Target, a CdiI immunity protein domain-containing protein from an unclassified Amycolatopsis (possibly a single domain of it): MPMSRHFEDFLTAYCAAEEDLTDTAKILRQHPDSELAQRVRAEIDTVISDRLLTLDDARRLMSRTFRTPAEAAEWLAARRVEWFGP

Starting binder, a 123-residue nanobody: QVQLVESGGGLVQAGGSLRLSCAASESISSFDLVGWFRQAPGPEREFVATIFTSSGSKYYRNSVKGRFTISRDNAKNTVYLQMNNMKPEDTAVYYCAAVNVAASSSPGGYFYWGQGTQVTVSS

This is the structural model for those sequences.
Amino acid sequence: MPMSRHFEDFLTAYCAAEEDLTDTAKILRQHPDSELAQRVRAEIDTVISDRLLTLDDARRLMSRTFRTPAEAAEWLAARRVEWFGP
Amino acid sequence: QVQLVESGGGLVQAGGSLRLSCAASESISSFDLVGWFRQAPGPEREFVATIFTSSGSKYYRNSVKGRFTISRDNAKNTVYLQMNNMKPEDTAVYYCAAVNVAASSSPGGYFYWGQGTQVTVSS
Repeated sequence: MPMSRHFEDFLTAYCAAEEDLTDTAKILRQHPDSELAQRVRAEIDTVISDRLLTLDDARRLMSRTFRTPAEAAEWLAARRVEWFGP
Repeated sequence: QVQLVESGGGLVQAGGSLRLSCAASESISSFDLVGWFRQAPGPEREFVATIFTSSGSKYYRNSVKGRFTISRDNAKNTVYLQMNNMKPEDTAVYYCAAVNVAASSSPGGYFYWGQGTQVTVSS
């Protein structure tokens, strides 16, 4: 099952340019009840566990290169903790 | 109801310049993120440049760094994209977009997109 269009739009709009995603994390932490935060939180665990963020999608959506699918999933898992807590 | 209106698109020769404008119906400071995205022939819009309004940080797609500059004029509720040294690969419909996550009660109403403006770069 592919990532939703909303999740792809989130990756492109927020995650494509920042190296460390500091501004993105601030927005998500400041607005945990926002529709943006709730929808990203609802989908992100599936995206990580099912490896839905492929290497091609990471390049296409975010201009990011990973060496393996595990590295991409680990990167996203670290972002999940940073954005929403453990 | 938020409205975004792009202008300034058109035909330009490679190496030329264009400036796009995005006039917003609200203050730019009321959005968390305002930016430019583009869609060439293909399935997806891609990021071009954004401003995160709280920090003032500006971000650019790698292929446009040094050629494109995003800026804003808060008095005019307008965001600009100055595009210099343009290349045929910059040909696309350019969209202004804004995000207001503080509008928490408005399902589907926190991402706002303009109609788009065509930019064509000829060889």

Residues are numbered sequentially along each chain, without an antibody numbering scheme. The target site combined helical residues, including Asp9, Ala13, Tyr14, Asp23, Ile27 and Leu36, with an acidic loop running from Ala16 to Asp20. The starting nanobody met it with all three complementarity-determining regions (CDRs) and part of its framework.

Structures and outcomes were computed rather than measured, with each effect taken from a comparison of predicted interfaces. Each variant was built on and compared with the baseline, the best design up to that point.

## Variant 1: Tyr59Asp

Tyr59Asp, in CDR2, greatly reduced predicted binding. The tyrosine had rested against target Ala17 and Glu18 and hydrogen-bonded to Asp23, whereas the variant could not be placed reliably on the target. Aspartate probably failed both by removing the ring and by bringing negative charge to an acidic surface.

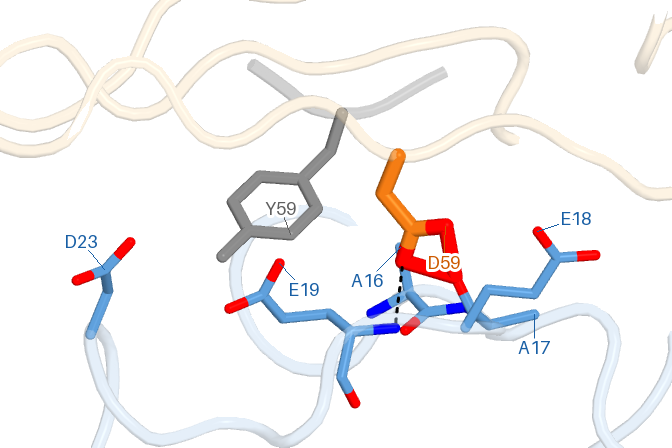
Tyr59Asp near target Ala17, Glu18 and Asp23, with the old side chain gray, the new one orange and target residues blue. Here and below, any dashes link polar atoms that lie close in one sampled model; the text follows the consensus of the predictions, so the two can differ.

## Variant 2: Leu33Phe/Phe52Pro

Leu33Phe/Phe52Pro was predicted to destabilize the complex severely. Leu33 in CDR1 had contacted target Tyr14, and Phe52 in CDR2 had covered Tyr14, Glu18, Asp23 and Ile27. No dependable binding mode remained. Proline may have stripped away packing or distorted CDR2, and phenylalanine may have crowded Tyr14, but the two effects could not be separated.

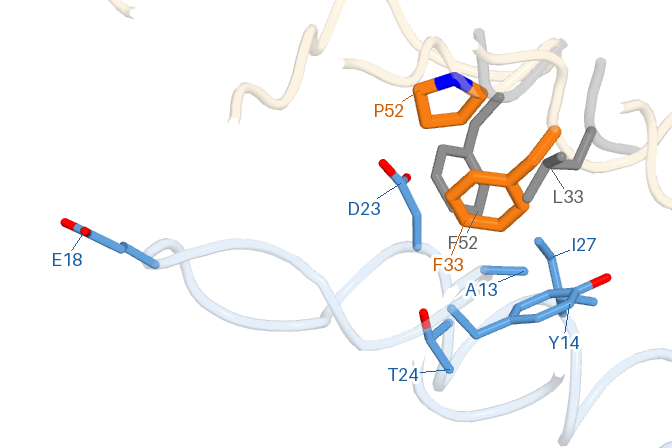
Leu33Phe/Phe52Pro with target Tyr14, Glu18, Asp23 and Ile27.

## Variant 3: Ser106Asp/Tyr110Phe

With Ser106Asp/Tyr110Phe, both in CDR3, predicted binding was essentially unchanged. Ser106 had only grazed target Glu35, and the aspartate made no lasting contact. Phe110 gave up the tyrosine's hydrogen bond to target His6 but stayed against Glu35 and Leu36, suggesting that the hydroxyl was dispensable. The pair was not carried forward.

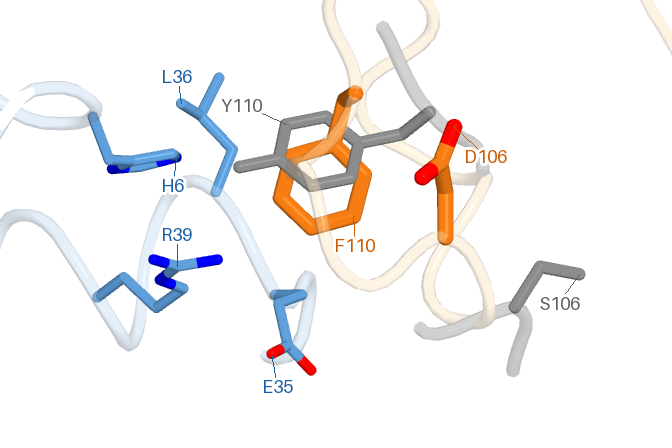
Ser106Asp/Tyr110Phe with target His6, Glu35, Leu36 and Arg39.

## Variant 4: Phe52Asn

Computed binding went down sharply with Phe52Asn. Replacing the ring that lay over target Tyr14, Glu18, Asp23 and Ile27 with a small polar amide left the binder's position uncertain. This single mutation suggested that position 52 needed nonpolar bulk, which was also consistent with variant 2.

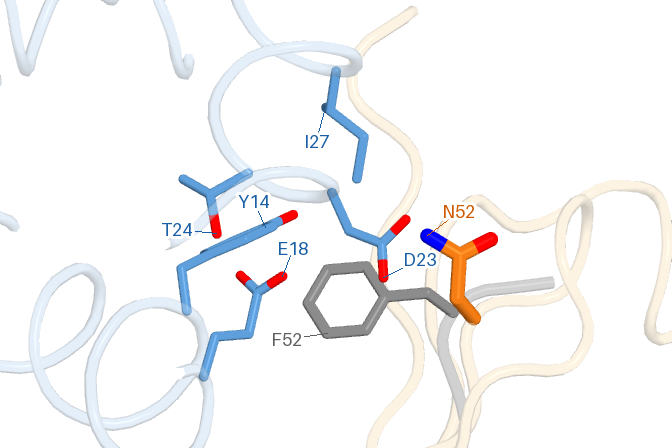
Phe52Asn, overlaid on the earlier pose, with target Tyr14, Glu18, Asp23 and Ile27.

## Variant 5: Val99Arg/Ser104Trp

The CDR3 pair Val99Arg/Ser104Trp was far inferior by the score. Val99 had sat against target Tyr14, while Ser104 had only brushed Ser34, and the variant yielded no trustworthy complex. A long, charged arginine was plausibly a poor fit beside Tyr14, although the bulky tryptophan could also have been responsible.

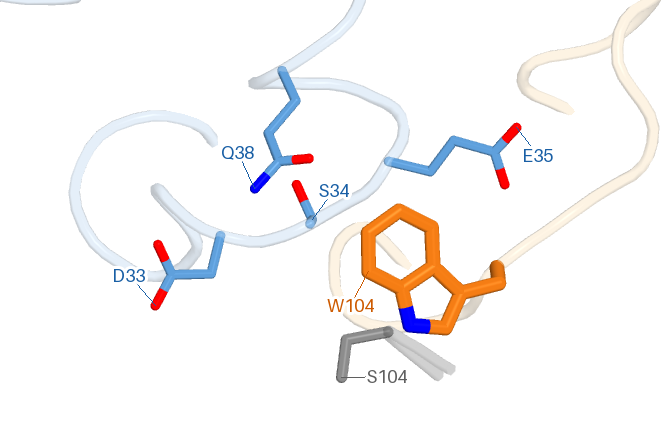
Ser104Trp, overlaid on the earlier pose, near target Asp33, Ser34, Glu35 and Gln38.

## Variant 6: Ser104Gln

Ser104Gln left predicted affinity about the same and was not retained. The serine's marginal contact with target Ser34 disappeared, and glutamine found no stable partner. Position 104 therefore seemed to contribute little in this design, although tolerating glutamine did not imply room for tryptophan.

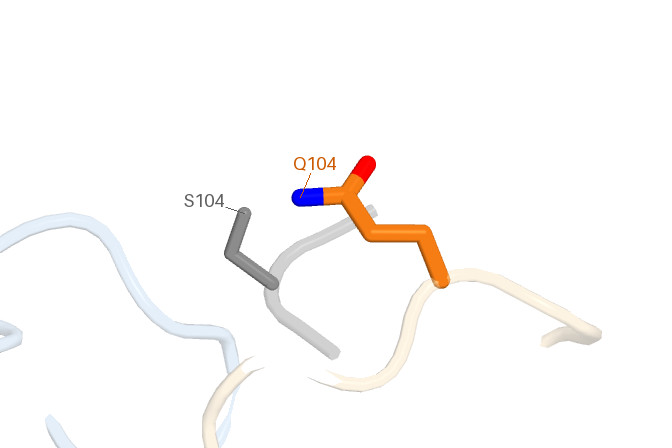
Ser104Gln, with the old binder overlaid on the new pose and no target residue close enough to draw.

## Variant 7: Ser55Leu

Ser55Leu, in CDR2, had no appreciable effect on computed binding. A hydrogen bond to target Asp23 was exchanged for packing against Asp23 and Ile27, and the two may have been of similar value. Among other shifts, the salt bridge between binder Glu44 and target Arg60 was lost. The baseline kept its serine.

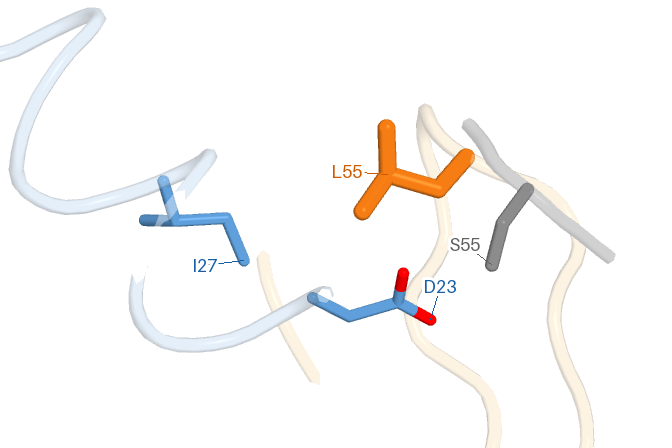
Ser55Leu beside target Asp23 and Ile27.

## Variant 8: Val99Pro/Tyr110Phe

Predicted binding was improved by Val99Pro/Tyr110Phe, which became the baseline. Pro99 kept the valine's contact with target Tyr14. Phe110 lost the hydrogen bond to His6 but lay against His6, Glu35, Leu36 and Arg39. In CDR1, binder Asp32 gained both packing and a hydrogen bond with Tyr14.

Proline restricts the backbone and may have held CDR3 in a favorable shape. Tyr110Phe had been part of a neutral pair in variant 3, but neither mutation was tested alone, so the gain belonged to the combination.

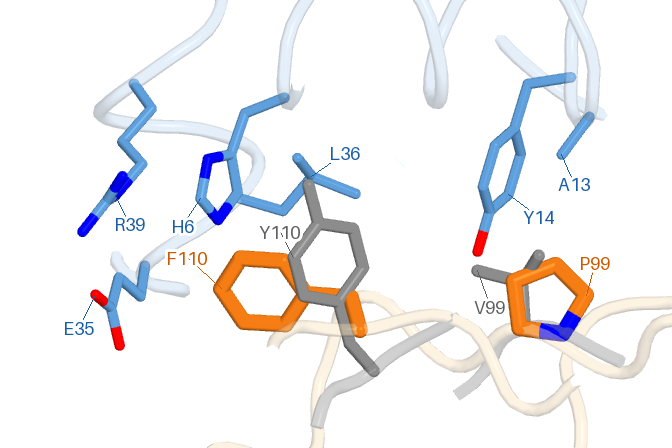
Val99Pro/Tyr110Phe, with the old binder overlaid on the new pose, near target His6, Tyr14, Glu35 and Leu36.

## Variant 9: Asp32Ser

Predicted affinity decreased markedly with Asp32Ser in CDR1. Serine nevertheless preserved the aspartate's hydrogen bond to target Tyr14 and its packing on Tyr14 and Ile27. The salt bridge from binder Glu44 to target Arg60 was lost, but that had also happened without penalty in variant 7. The contacts did not explain this result.

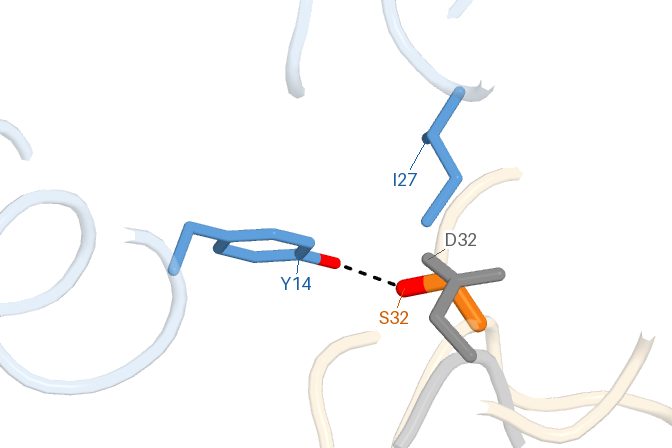
Asp32Ser beside target Tyr14 and Ile27.

## Variant 10: Ser57Phe

Ser57Phe, in CDR2, was predicted to destabilize the complex strongly. Ser57 had hydrogen-bonded to target Asp23, and with phenylalanine there the binder had no well-defined placement. The ring could not donate that bond and was probably too large or too nonpolar for a position beside the carboxylate.

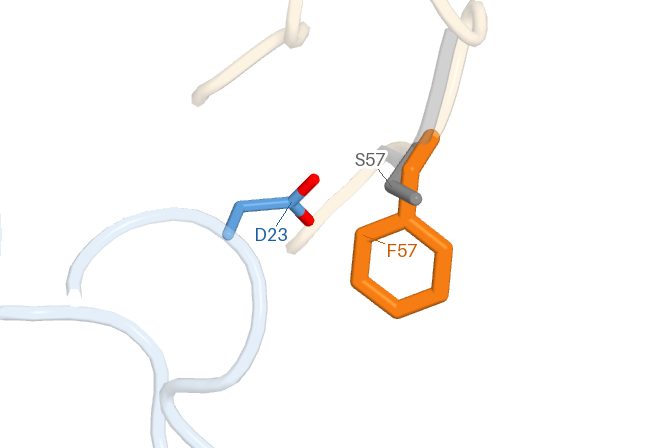
Ser57Phe, overlaid on the earlier pose, with target Asp23.

## Variant 11: Thr50Ile

Computed binding went down steeply with Thr50Ile in CDR2. The threonine had scarcely reached target Ala13, and isoleucine made no persistent contact, so direct interactions did not account for the loss. The larger side chain, which lacks a hydroxyl, may have disturbed neighboring binder residues.

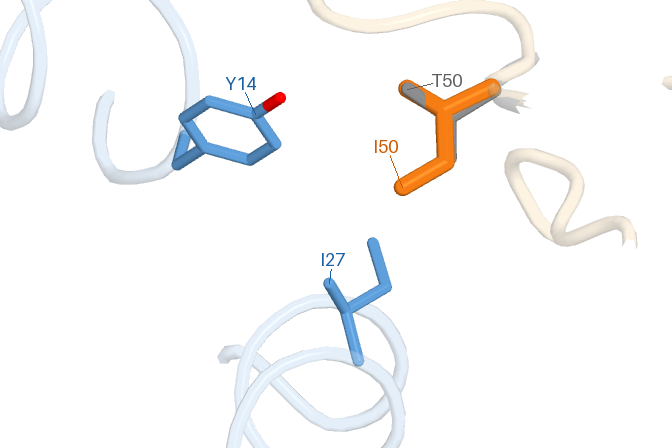
Thr50Ile, with the old binder overlaid on the new pose, near target Tyr14 and Ile27.

## Variant 12: Phe111Tyr

Phe111Tyr, in CDR3, reduced predicted binding. Tyrosine retained the phenylalanine's packing against target Asp9, Ala13 and Tyr14 and added a hydrogen bond to the Asp9 backbone. The backbone of binder Phe110 also bonded to Asp9. These additions did not translate into a gain, perhaps because the hydroxyl was costly to bury or to fit against the helix.

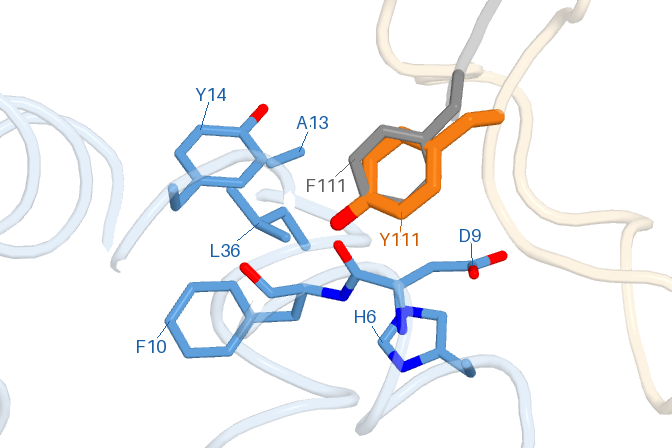
Phe111Tyr with target Asp9, Ala13 and Tyr14.

## Variant 13: Ser57Asn

Predicted affinity increased with Ser57Asn, and the mutation joined the baseline. Asparagine maintained the serine's hydrogen bond to target Asp23 and also packed against that residue. Together with variant 10, this suggested that position 57 could use a little more volume, provided the side chain stayed compact and able to donate a hydrogen bond.

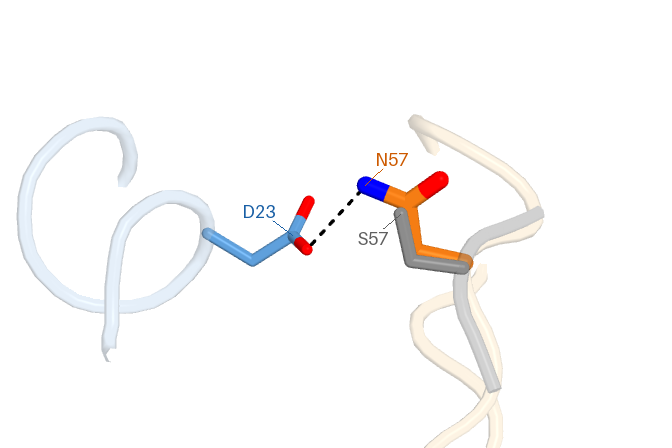
Ser57Asn beside target Asp23.

## Variant 14: Leu33Ile

Leu33Ile, in CDR1, was inferior by the score. Both isomers contacted target Tyr14, but neighboring binder Asp32 lost its hydrogen bond and packing with that tyrosine. A salt bridge from binder Lys65 to target Glu19 also disappeared, despite some new packing elsewhere. Isoleucine branches closer to the backbone and may have shifted CDR1.

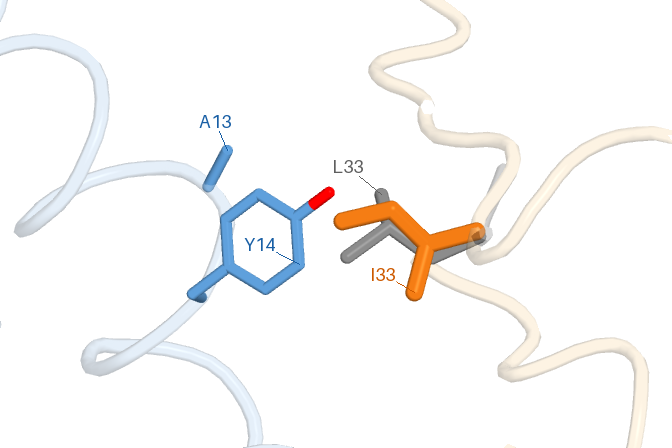
Leu33Ile near target Ala13 and Tyr14.

## Variant 15: Tyr59Ile

Predicted binding was reduced by Tyr59Ile in CDR2. The tyrosine's packing on target Ala17 and hydrogen bond to Asp23 gave way to contacts with Glu18 and Glu19, and the salt bridge between binder Lys65 and target Glu19 was lost. Neither aspartate nor isoleucine had matched tyrosine, which probably served by combining a broad ring with a hydroxyl that reached Asp23.

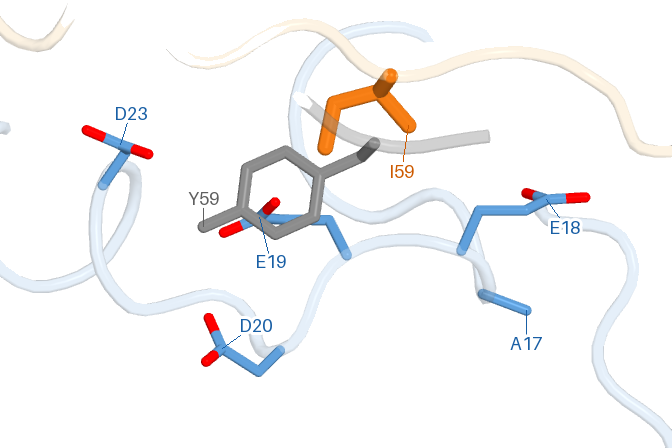
Tyr59Ile with target Ala17, Glu18, Glu19 and Asp23.

## Variant 16: Ser106Asp/Pro107Asp

Ser106Asp/Pro107Asp, in CDR3, left computed binding roughly level and was not adopted. Ser106 had no consistent target contact in this baseline, Pro107 only skimmed target Arg5, and neither aspartate engaged the target. This stretch probably faced solvent, where extra negative charge mattered little.

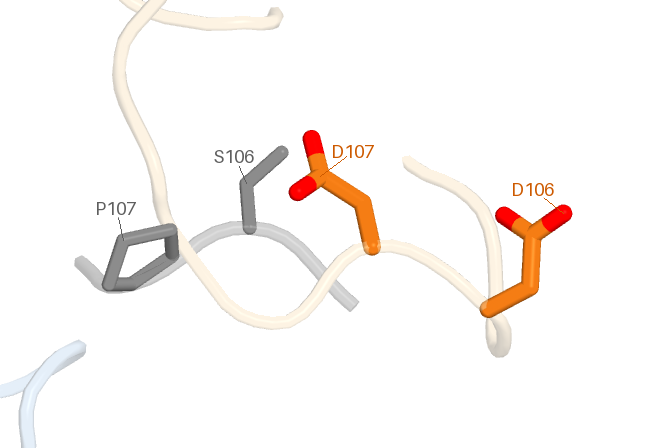
Ser106Asp/Pro107Asp, with the old binder overlaid on the new pose and no target residue near enough to draw.

## Variant 17: Phe111Leu

Phe111Leu, in CDR3, greatly improved predicted binding and was kept. In the baseline carrying Asn57, Phe111 no longer held a stable contact with the target, whereas leucine settled against Asp9 and Ala13. Binder Phe110 additionally reached target Phe10, and framework Phe47 gained packing on Ala17 and a backbone hydrogen bond to Ser63. With tyrosine having fared worse, a smaller, flexible nonpolar side chain appeared to fit this helix face better than a ring.

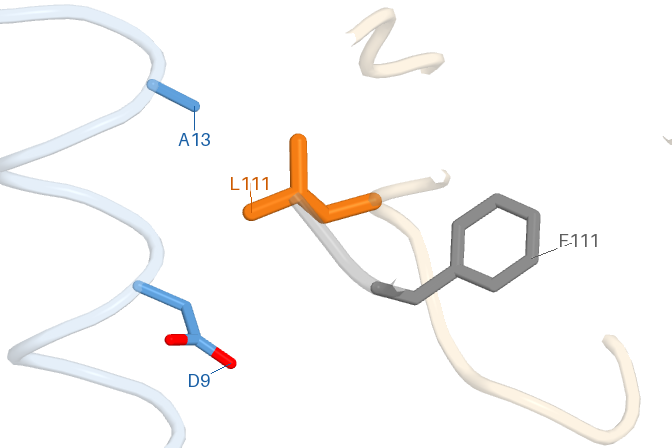
Phe111Leu, with the old binder overlaid on the new pose, beside target Asp9 and Ala13.

## Final design

The best design carried Ser57Asn/Val99Pro/Tyr110Phe/Phe111Leu. Its predicted binding was far better than that of the starting nanobody, and its interface was modelled with confidence.

Final sequence: QVQLVESGGGLVQAGGSLRLSCAASESISSFDLVGWFRQAPGPEREFVATIFTSSGNKYYRNSVKGRFTISRDNAKNTVYLQMNNMKPEDTAVYYCAAPNVAASSSPGGFLYWGQGTQVTVSS

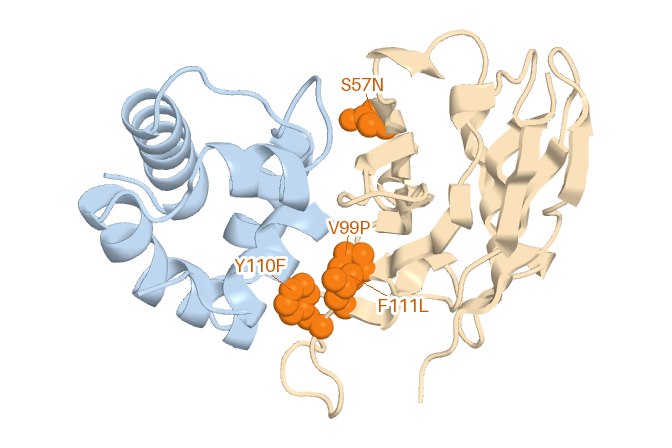
The whole final complex, with the target pale blue, the binder pale orange and the side chains that differ from the start as orange spheres.

## What the predictions favored

The predictions favored close, mostly nonpolar packing around target Tyr14 and the neighboring helical surface. Binder Asp32, Leu33, Pro99, Val101 and Phe110 surrounded Tyr14, and Phe110 also covered His6, Asp9, Phe10 and Leu36. Position 111 did best with leucine against Asp9 and Ala13, while Pro99 and Phe110 were supported as a pair. Leucine was preferred to isoleucine at 33, and aspartate to serine at 32.

At target Asp23, the predictions favored hydrogen-bond donors in CDR2, especially a compact asparagine at 57 and tyrosine at 59, with the Phe52 ring covering Asp23 and Ile27. Position 55 accepted serine or leucine. Framework Phe37, Phe47 and Lys65 extended the interface to target Thr12, Ala16, Ala17 and Glu19, but were not varied.

The changes to avoid were loss of the ring at 52 or 59, particularly for an acid at 59, phenylalanine at 57, isoleucine at 50, tyrosine at 111 and the Val99Arg/Ser104Trp pair. Glutamine at 104 and aspartates at 106 and 107 offered no predicted benefit. Overall, this target appeared to reward side chains of the right size and shape more than additional hydrogen bonds.